# Swapping residues in a nanobody against a Mesorhizobium DUF6894 protein

The target is a DUF6894 domain-containing protein from Mesorhizobium: MALYYFDVRDNDRLFPDDEGTRLAGGLNAARAEAFAALADYVREIAPPDRRCCLAIEVRDEHSQPILKATMTFEFELIGRQI

The starting nanobody, numbered sequentially along its chain, is: QVQLVESGGGMVQPGGSLRLSCAASGFTFEIRYMSWVRRAPGKGPEWVSTIGILGGRAYYADSVKGRFTISRDNAKNTLYLQMNSLKPEDTALYYCARGKRPSGRSGEYDHWGQGTQVTVSS

Predicted complex (target, then binder):
Amino acid sequence: MALYYFDVRDNDRLFPDDEGTRLAGGLNAARAEAFAALADYVREIAPPDRRCCLAIEVRDEHSQPILKATMTFEFELIGRQI
Amino acid sequence: QVQLVESGGGMVQPGGSLRLSCAASGFTFEIRYMSWVRRAPGKGPEWVSTIGILGGRAYYADSVKGRFTISRDNAKNTLYLQMNSLKPEDTALYYCARGKRPSGRSGEYDHWGQGTQVTVSS
Repeated sequence: MALYYFDVRDNDRLFPDDEGTRLAGGLNAARAEAFAALADYVREIAPPDRRCCLAIEVRDEHSQPILKATMTFEFELIGRQI
Repeated sequence: QVQLVESGGGMVQPGGSLRLSCAASGFTFEIRYMSWVRRAPGKGPEWVSTIGILGGRAYYADSVKGRFTISRDNAKNTLYLQMNSLKPEDTALYYCARGKRPSGRSGEYDHWGQGTQVTVSS
């Protein structure tokens, strides 16, 4: 089991994970958890009406950044608005 | 140190309402999934409701849909459960529970409050 911190980024705002989560399976487990957390968060937000950037930024037990799972949405209206 | 402190329980008549609160401290509240779990006399724990991170989506057990509303105030580090149209079968010790994982995985909690008693009787 190793400790990982999963910070949440919502556009320009970062919400630090103060406690972290203990996971078995090292970096592969941290990557899978970051993916799952990001996917759940995306499902929970209202559809953005323009570009947005959501991320899970993972730090190891020494507080060093080790990976970032990012999702960026861009919406472009095609054609004339009535 | 992580602390979860429930309040707002009491005795009400069937059809009544109560609002439970859970004061959270010692962690970044807004990025943790939070749940209400209840334990009726002589029964095991029953999941009631979960709310997602930040201003996320609410989820409910079928037995409470339409009657209970979970909410969170991230500025006050407080979780709420508004309980309307209460029935005798809602009688239980209600616990605030924090999700163990960053994802919304159900059934895994790493911290619990002491519970607050809700009693619904004539």

Every structure and binding effect here is a computer prediction, not a measurement.

## CDR2 and CDR3 along the target helix

G52->L in the binder is a probable impairment. Binder G52, in CDR2, only grazes target E44. Leucine reaches target D40 on the same helix, but binder Y33 loses its hydrogen bond and packing with E44. A side chain here seems to disturb that tyrosine, and the starting design remains the running best.

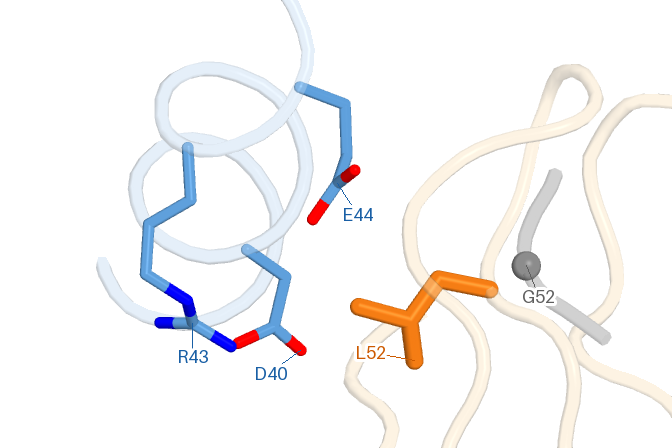
G52->L beside target D40, R43 and E44, with the old side chain gray, the new one orange and target residues blue. Here and below, any dashes link polar atoms that lie close in one sampled model; a bond that most other predictions lack is treated as absent in the text.

Consider L54->T + P102->N. Predicted affinity falls far below the running best. Binder position 54 leaves target F15 for Y41. In CDR3, asparagine hydrogen-bonds to target E33 but gives up proline's packing against F6 and T21, while binder R101 and S103 lose their polar links to E33. Both swaps make a nonpolar contact more polar, and either could be responsible.

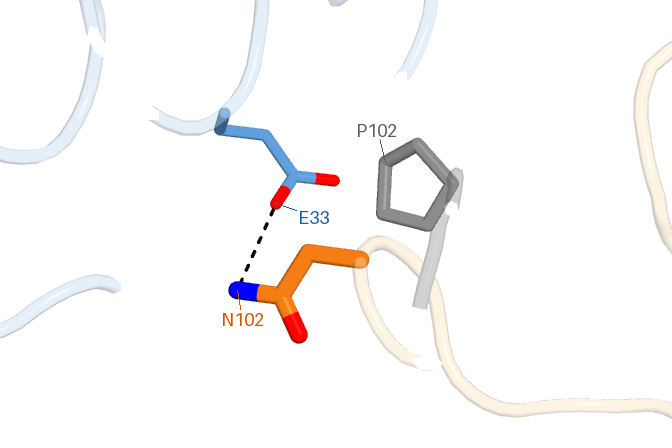
P102->N near target E33, with the old binder laid onto the new pose.

With K100->Q + R105->K, computed binding holds about steady. Binder position 100 only brushes target T21 as lysine or glutamine, and neither basic residue at 105 finds a lasting partner. There seems little to gain or lose in these swaps, and neither is kept.

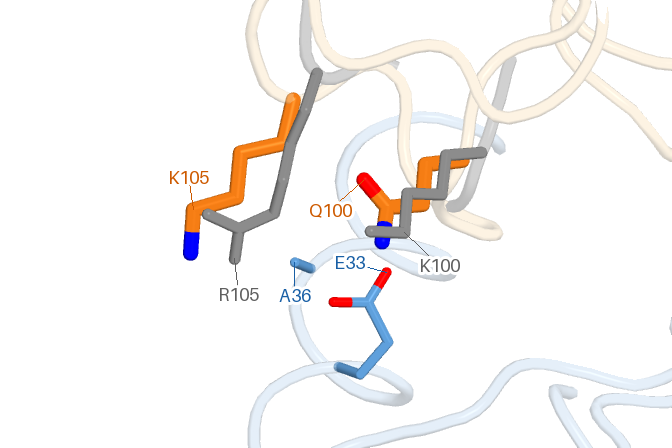
K100->Q + R105->K, shown with target E33 and A36.

## CDR1 and the target strands, with CDR3 alongside

T28->M + R105->S makes for a better binder in the model. Methionine gives up threonine's hydrogen bonds to target D18 and the P16 backbone, and serine only skims target D40. The gains come elsewhere: binder Y33 bonds to the target D40 backbone, binder I53 rests against target E44, and binder R101 trades its salt bridge with target E33 for a bond to the F6 backbone. That suggests the loops settle differently. Both swaps carry forward into the new running best.

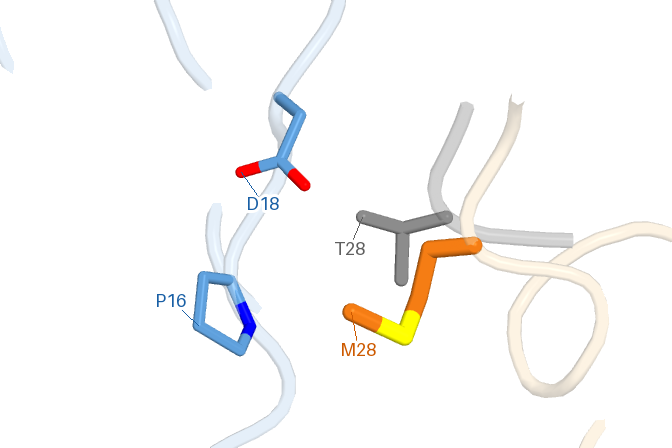
T28->M beside target P16 and D18.

Predicted affinity after E30->P + L54->F is sharply reduced. In the running best, binder E30 and L54 both lie against target F15, and L54 also meets target D10. The variant cannot be placed reliably, so there are no new contacts to read. Proline might constrain CDR1, or phenylalanine might crowd CDR2.

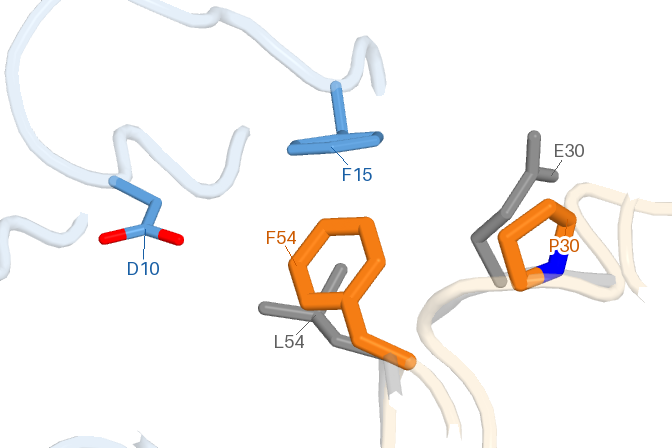
E30->P + L54->F laid onto the earlier design's pose, with target D10 and F15.

The modelled grip of the E30->D + P102->V variant loosens greatly. Aspartate still touches target F15. Valine keeps target F6 but loses proline's packing on T21 and E33, and its backbone bonds to E33 instead of Y41. The larger contact change points toward binder position 102, where a rigid ring may matter as much as hydrophobicity, though the swaps are not separated.

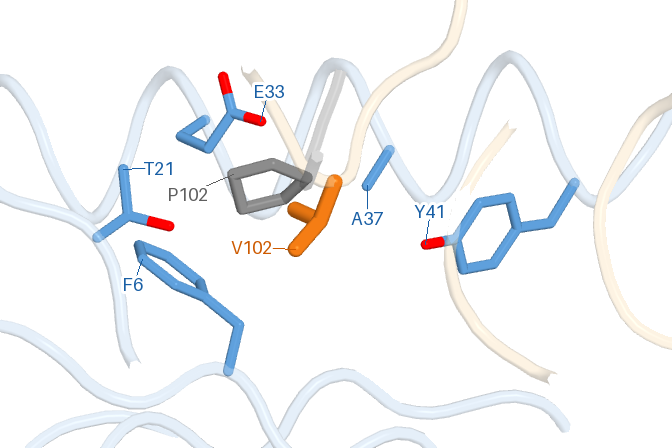
P102->V among target F6, T21, E33, A37 and Y41.

## Binder L54 and the CDR3 serines

L54->V + S103->A is a probable impairment, and a large one. The shorter, branched valine leaves target D10 and F15 for I45. Alanine keeps contact with target A36 but loses A37 and serine's hydrogen bonds to E33. Two patches change at once, so the cost cannot be assigned to either.

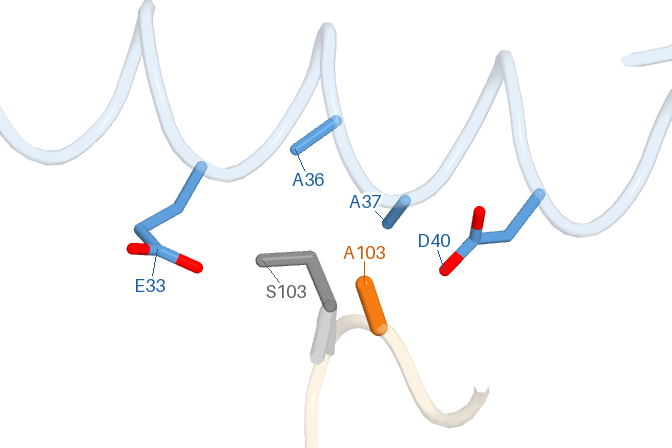
S103->A with target E33, A36, A37 and D40.

Consider L54->R + S103->K. Relative to the running best, expected affinity is much lower, and no dependable binding pose emerges. Positive charges might look suited to nearby target D10 and E33. But the original binder residues also sit against nonpolar target F15, A36 and A37, where long, charged side chains plausibly fit badly.

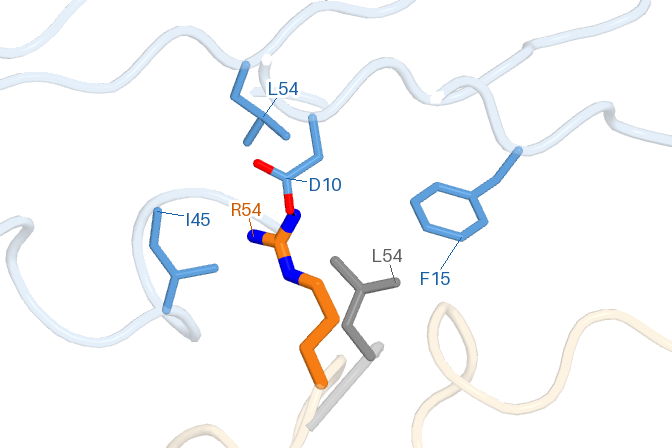
L54->R on the binder, with target D10, F15, I45 and the target's own L54.

With S105->R, predicted binding deteriorates versus the running best. The restored arginine lies against target D40, but the earlier gains vanish: binder Y33 and R101 lose their bonds to the target backbone, and binder I53 leaves target E44. Because binder M28 stays, this design isolates a benefit from S105. Its small size probably lets the neighbouring loops seat better.

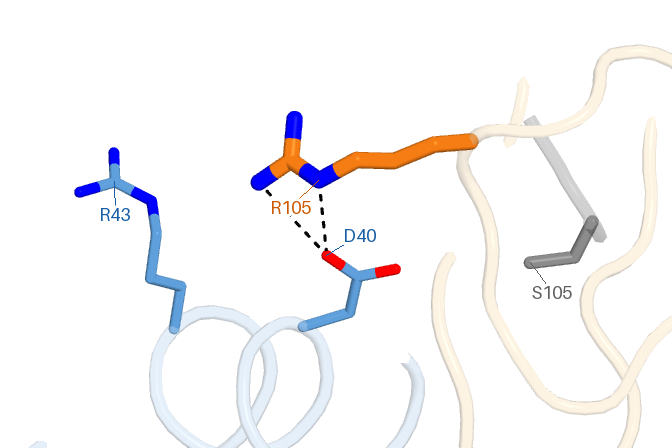
S105->R near target D40 and R43, with the old binder laid onto the new pose.

S103->I alone makes for a much worse binder by prediction. Serine's bonds to target E33 and packing on A36 and A37 give way to a glancing touch on D40. Binder R101 and P102 also lose their hydrogen bonds to target Y41. A bulky side chain without a hydroxyl appears to unsettle this stretch of CDR3.

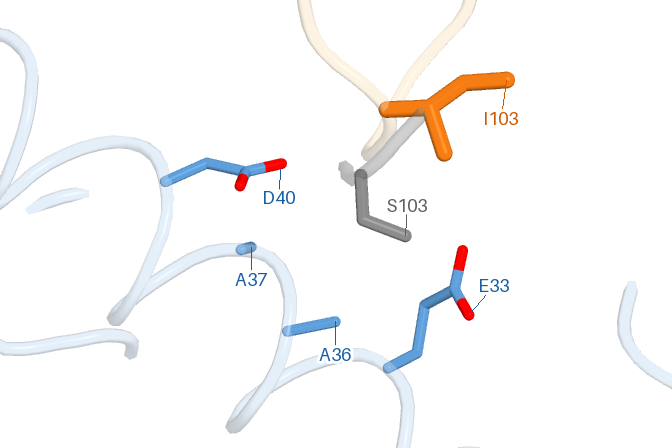
S103->I beside target E33, A36, A37 and D40.

## Around target V8, F15 and F6

Computed affinity after I31->Y + R57->Y is greatly reduced. At binder 31, tyrosine keeps target V8 but exchanges F15 for D17. At binder 57, packing on target R43 and E44 replaces a backbone hydrogen bond to E44, and binder Y59 loses its own bond to that glutamate. The new ring contacts apparently fail to repay these losses, though either swap could dominate.

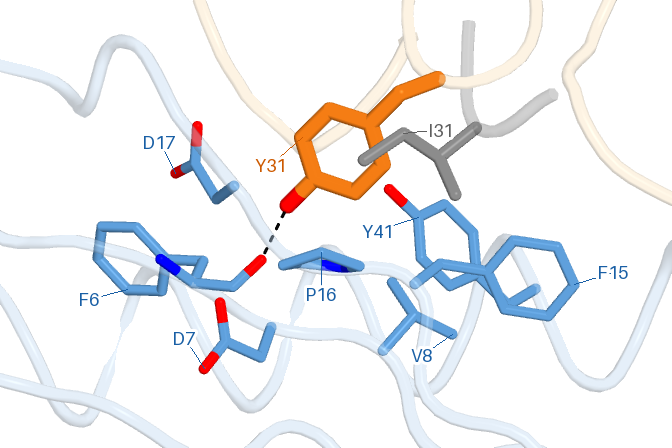
I31->Y amid target F6, V8, F15, D17 and Y41.

The predicted grip of the L54->F variant loosens markedly, this time with no accompanying swap. Phenylalanine still meets target F15 and adds I45, but loses D10. Since the smaller threonine and valine also appear in poor designs, leucine's particular shape seems to matter more than simply being hydrophobic.

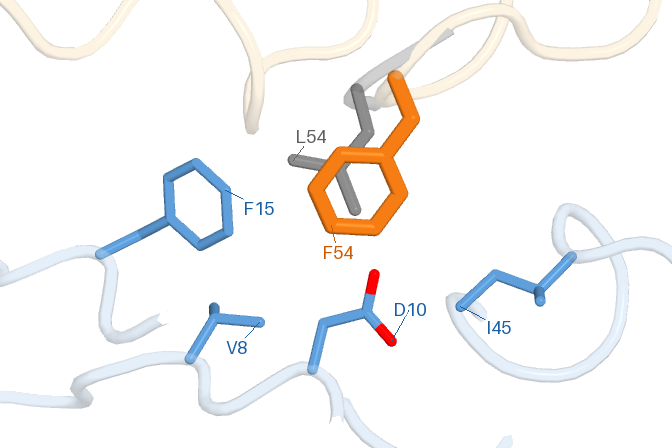
L54->F with target V8, D10, F15 and I45.

R57->Y + P102->Y is a probable severe impairment. The model finds no trustworthy placement, so the fate of binder R57's backbone bond to target E44 is unknown. Binder P102 normally nestles among target F6, T21 and E33, where tyrosine may be too large, but the swap at 57 could contribute too.

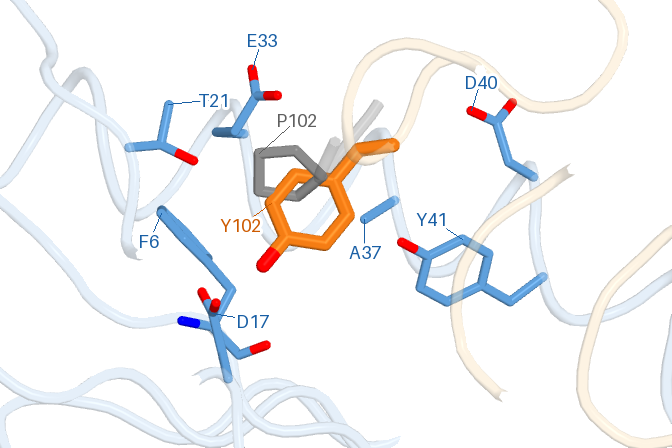
P102->Y laid onto the earlier design's pose, with target F6, T21, E33, A37 and Y41.

## The glycines facing target D40 and E44

Consider G52->R. Modelled affinity drops far below the running best. Glycine makes only faint contact with target E44, and the arginine variant has no convincing pose. As with leucine here, lack of room is a reasonable guess, despite the acidic target residues nearby.

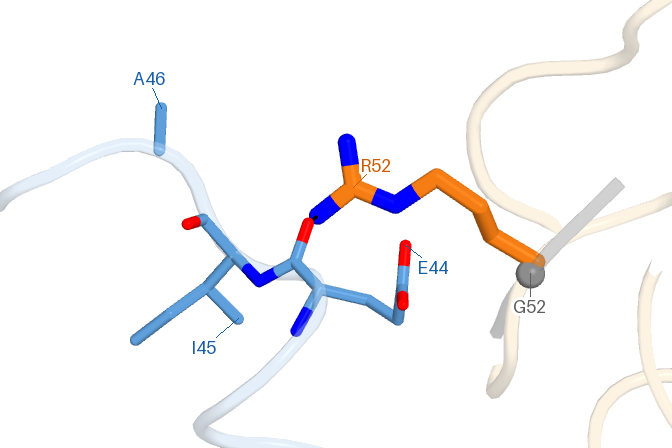
G52->R with target E44, I45 and A46.

With G104->R, computed binding deteriorates steeply. The backbone hydrogen bond to target D40 survives, but binder I53 loses target E44 and binder R101 loses its bond to target Y41. Those changes only partly explain so large a drop. Glycine may permit a loop shape that arginine resists.

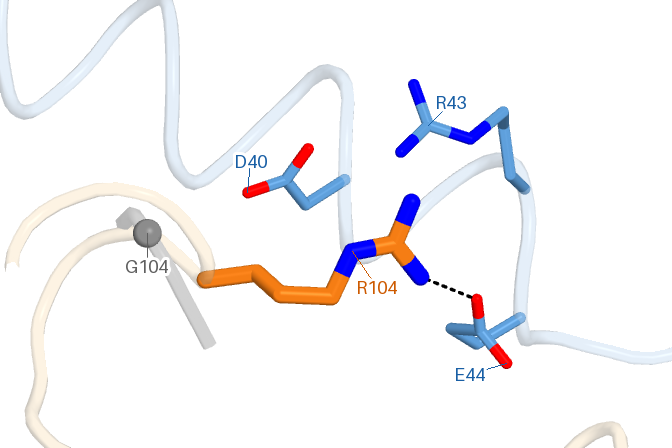
G104->R beside target D40, R43 and E44.

G52->K is predicted to make a far worse binder. Unlike glycine, lysine forms a salt bridge with target D40 and presses against E44. Meanwhile, binder Y33 loses its hydrogen bonds to both and its packing on target Y41. This echoes the leucine design: a side chain at 52 seems to gain contacts at Y33's expense, even when its charge suits the target.

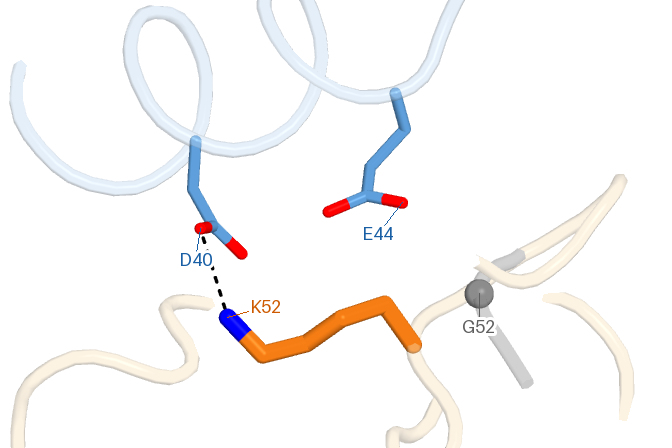
G52->K with target D40 and E44.

## Target E19 and the CDR3 loop

Expected affinity after R32->Y is improved. A hydrogen bond to target E19 replaces arginine's salt bridge. CDR3 adjusts too: binder R101 gains a backbone bond to target T21, binder P102 adds target A37, and binder S103 leaves target E33 and A36 to bond with D40. Binder R98 also pairs with target E19, so a second positive charge may be dispensable, and the benefit may come through the CDR3 shift. This design becomes the running best.

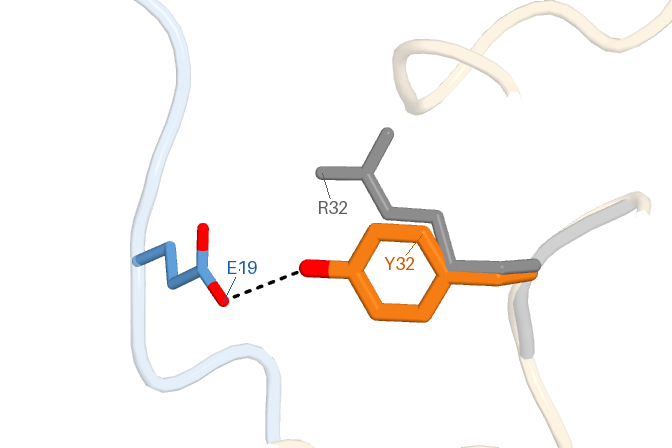
R32->Y beside target E19.

The computed grip of the P102->G variant loosens drastically. Proline's packing on target F6, T21, E33 and A37 and its backbone bond to Y41 are replaced by a backbone bond to D40. Binder Y32 also loses target E19. This lone swap supports what the paired ones suggest: proline probably both fills this site and stiffens the loop.

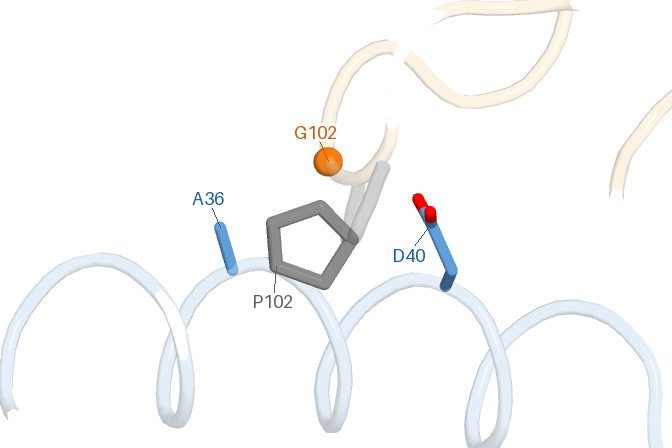
P102->G near target A36 and D40, with the old binder laid onto the new pose.

R98->Y + G104->H is a probable major impairment, with no reliable pose to inspect. Tyrosine cannot reproduce binder R98's salt bridge to target E19, and histidine adds bulk where the binder backbone bonds to target D40. Either might be enough, and neither is kept.

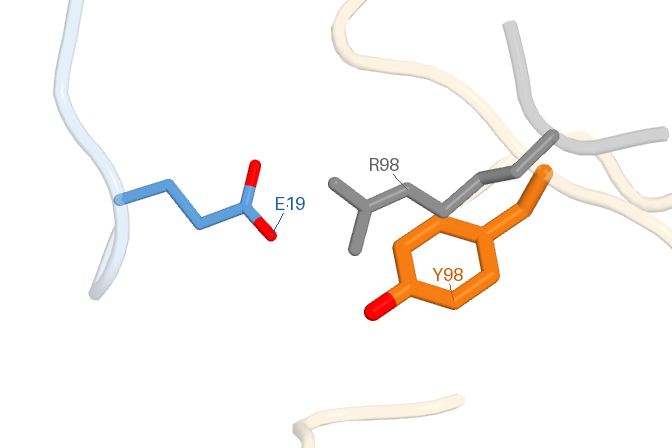
R98->Y beside target E19.

## The interface as a whole

The best design overall carries T28->M + R32->Y + R105->S and is predicted to bind far better than the start, with a confidently modelled interface.

Its sequence is: QVQLVESGGGMVQPGGSLRLSCAASGFMFEIYYMSWVRRAPGKGPEWVSTIGILGGRAYYADSVKGRFTISRDNAKNTLYLQMNSLKPEDTALYYCARGKRPSGSSGEYDHWGQGTQVTVSS

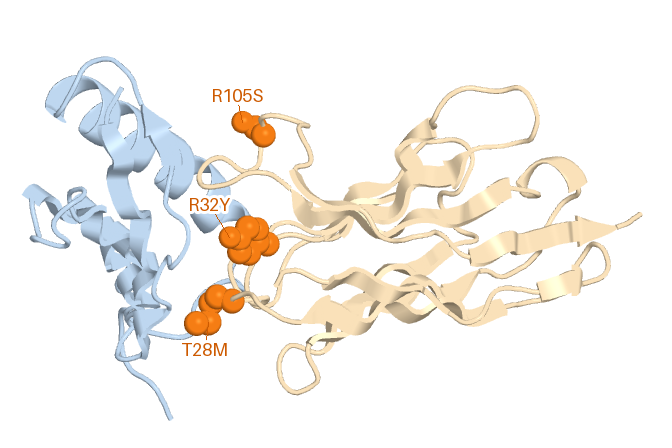
The whole final complex, with the target pale blue, the binder pale orange and the side chains of T28->M + R32->Y + R105->S as orange spheres.

The predictions favor well-fitted aliphatic side chains over target V8 and F15, supplied by binder I31 and L54. Binder M28 and E30 also touch F15, although methionine's own benefit is never isolated. Along the target helix, they favor binder Y33, whose ring and hydroxyl engage D40, Y41 and E44, supported by binder I53, Y59 and the R57 backbone.

In CDR3, they favor proline at 102 against target F6, T21, E33 and A37. On one side, binder R101 pairs with target D17; on the other, the small binder residues S103, G104 and S105 hydrogen-bond to target D40. Target E19 is best served by binder R98's charge together with binder Y32's hydrogen bond.

What the predictions disfavor is added bulk at binder positions 52 and 103 to 105, and the tested replacements of L54 and P102. Although this target surface is acidic, adding arginine or lysine never improves predicted binding here, so check what a new charge would displace before counting on its salt bridge.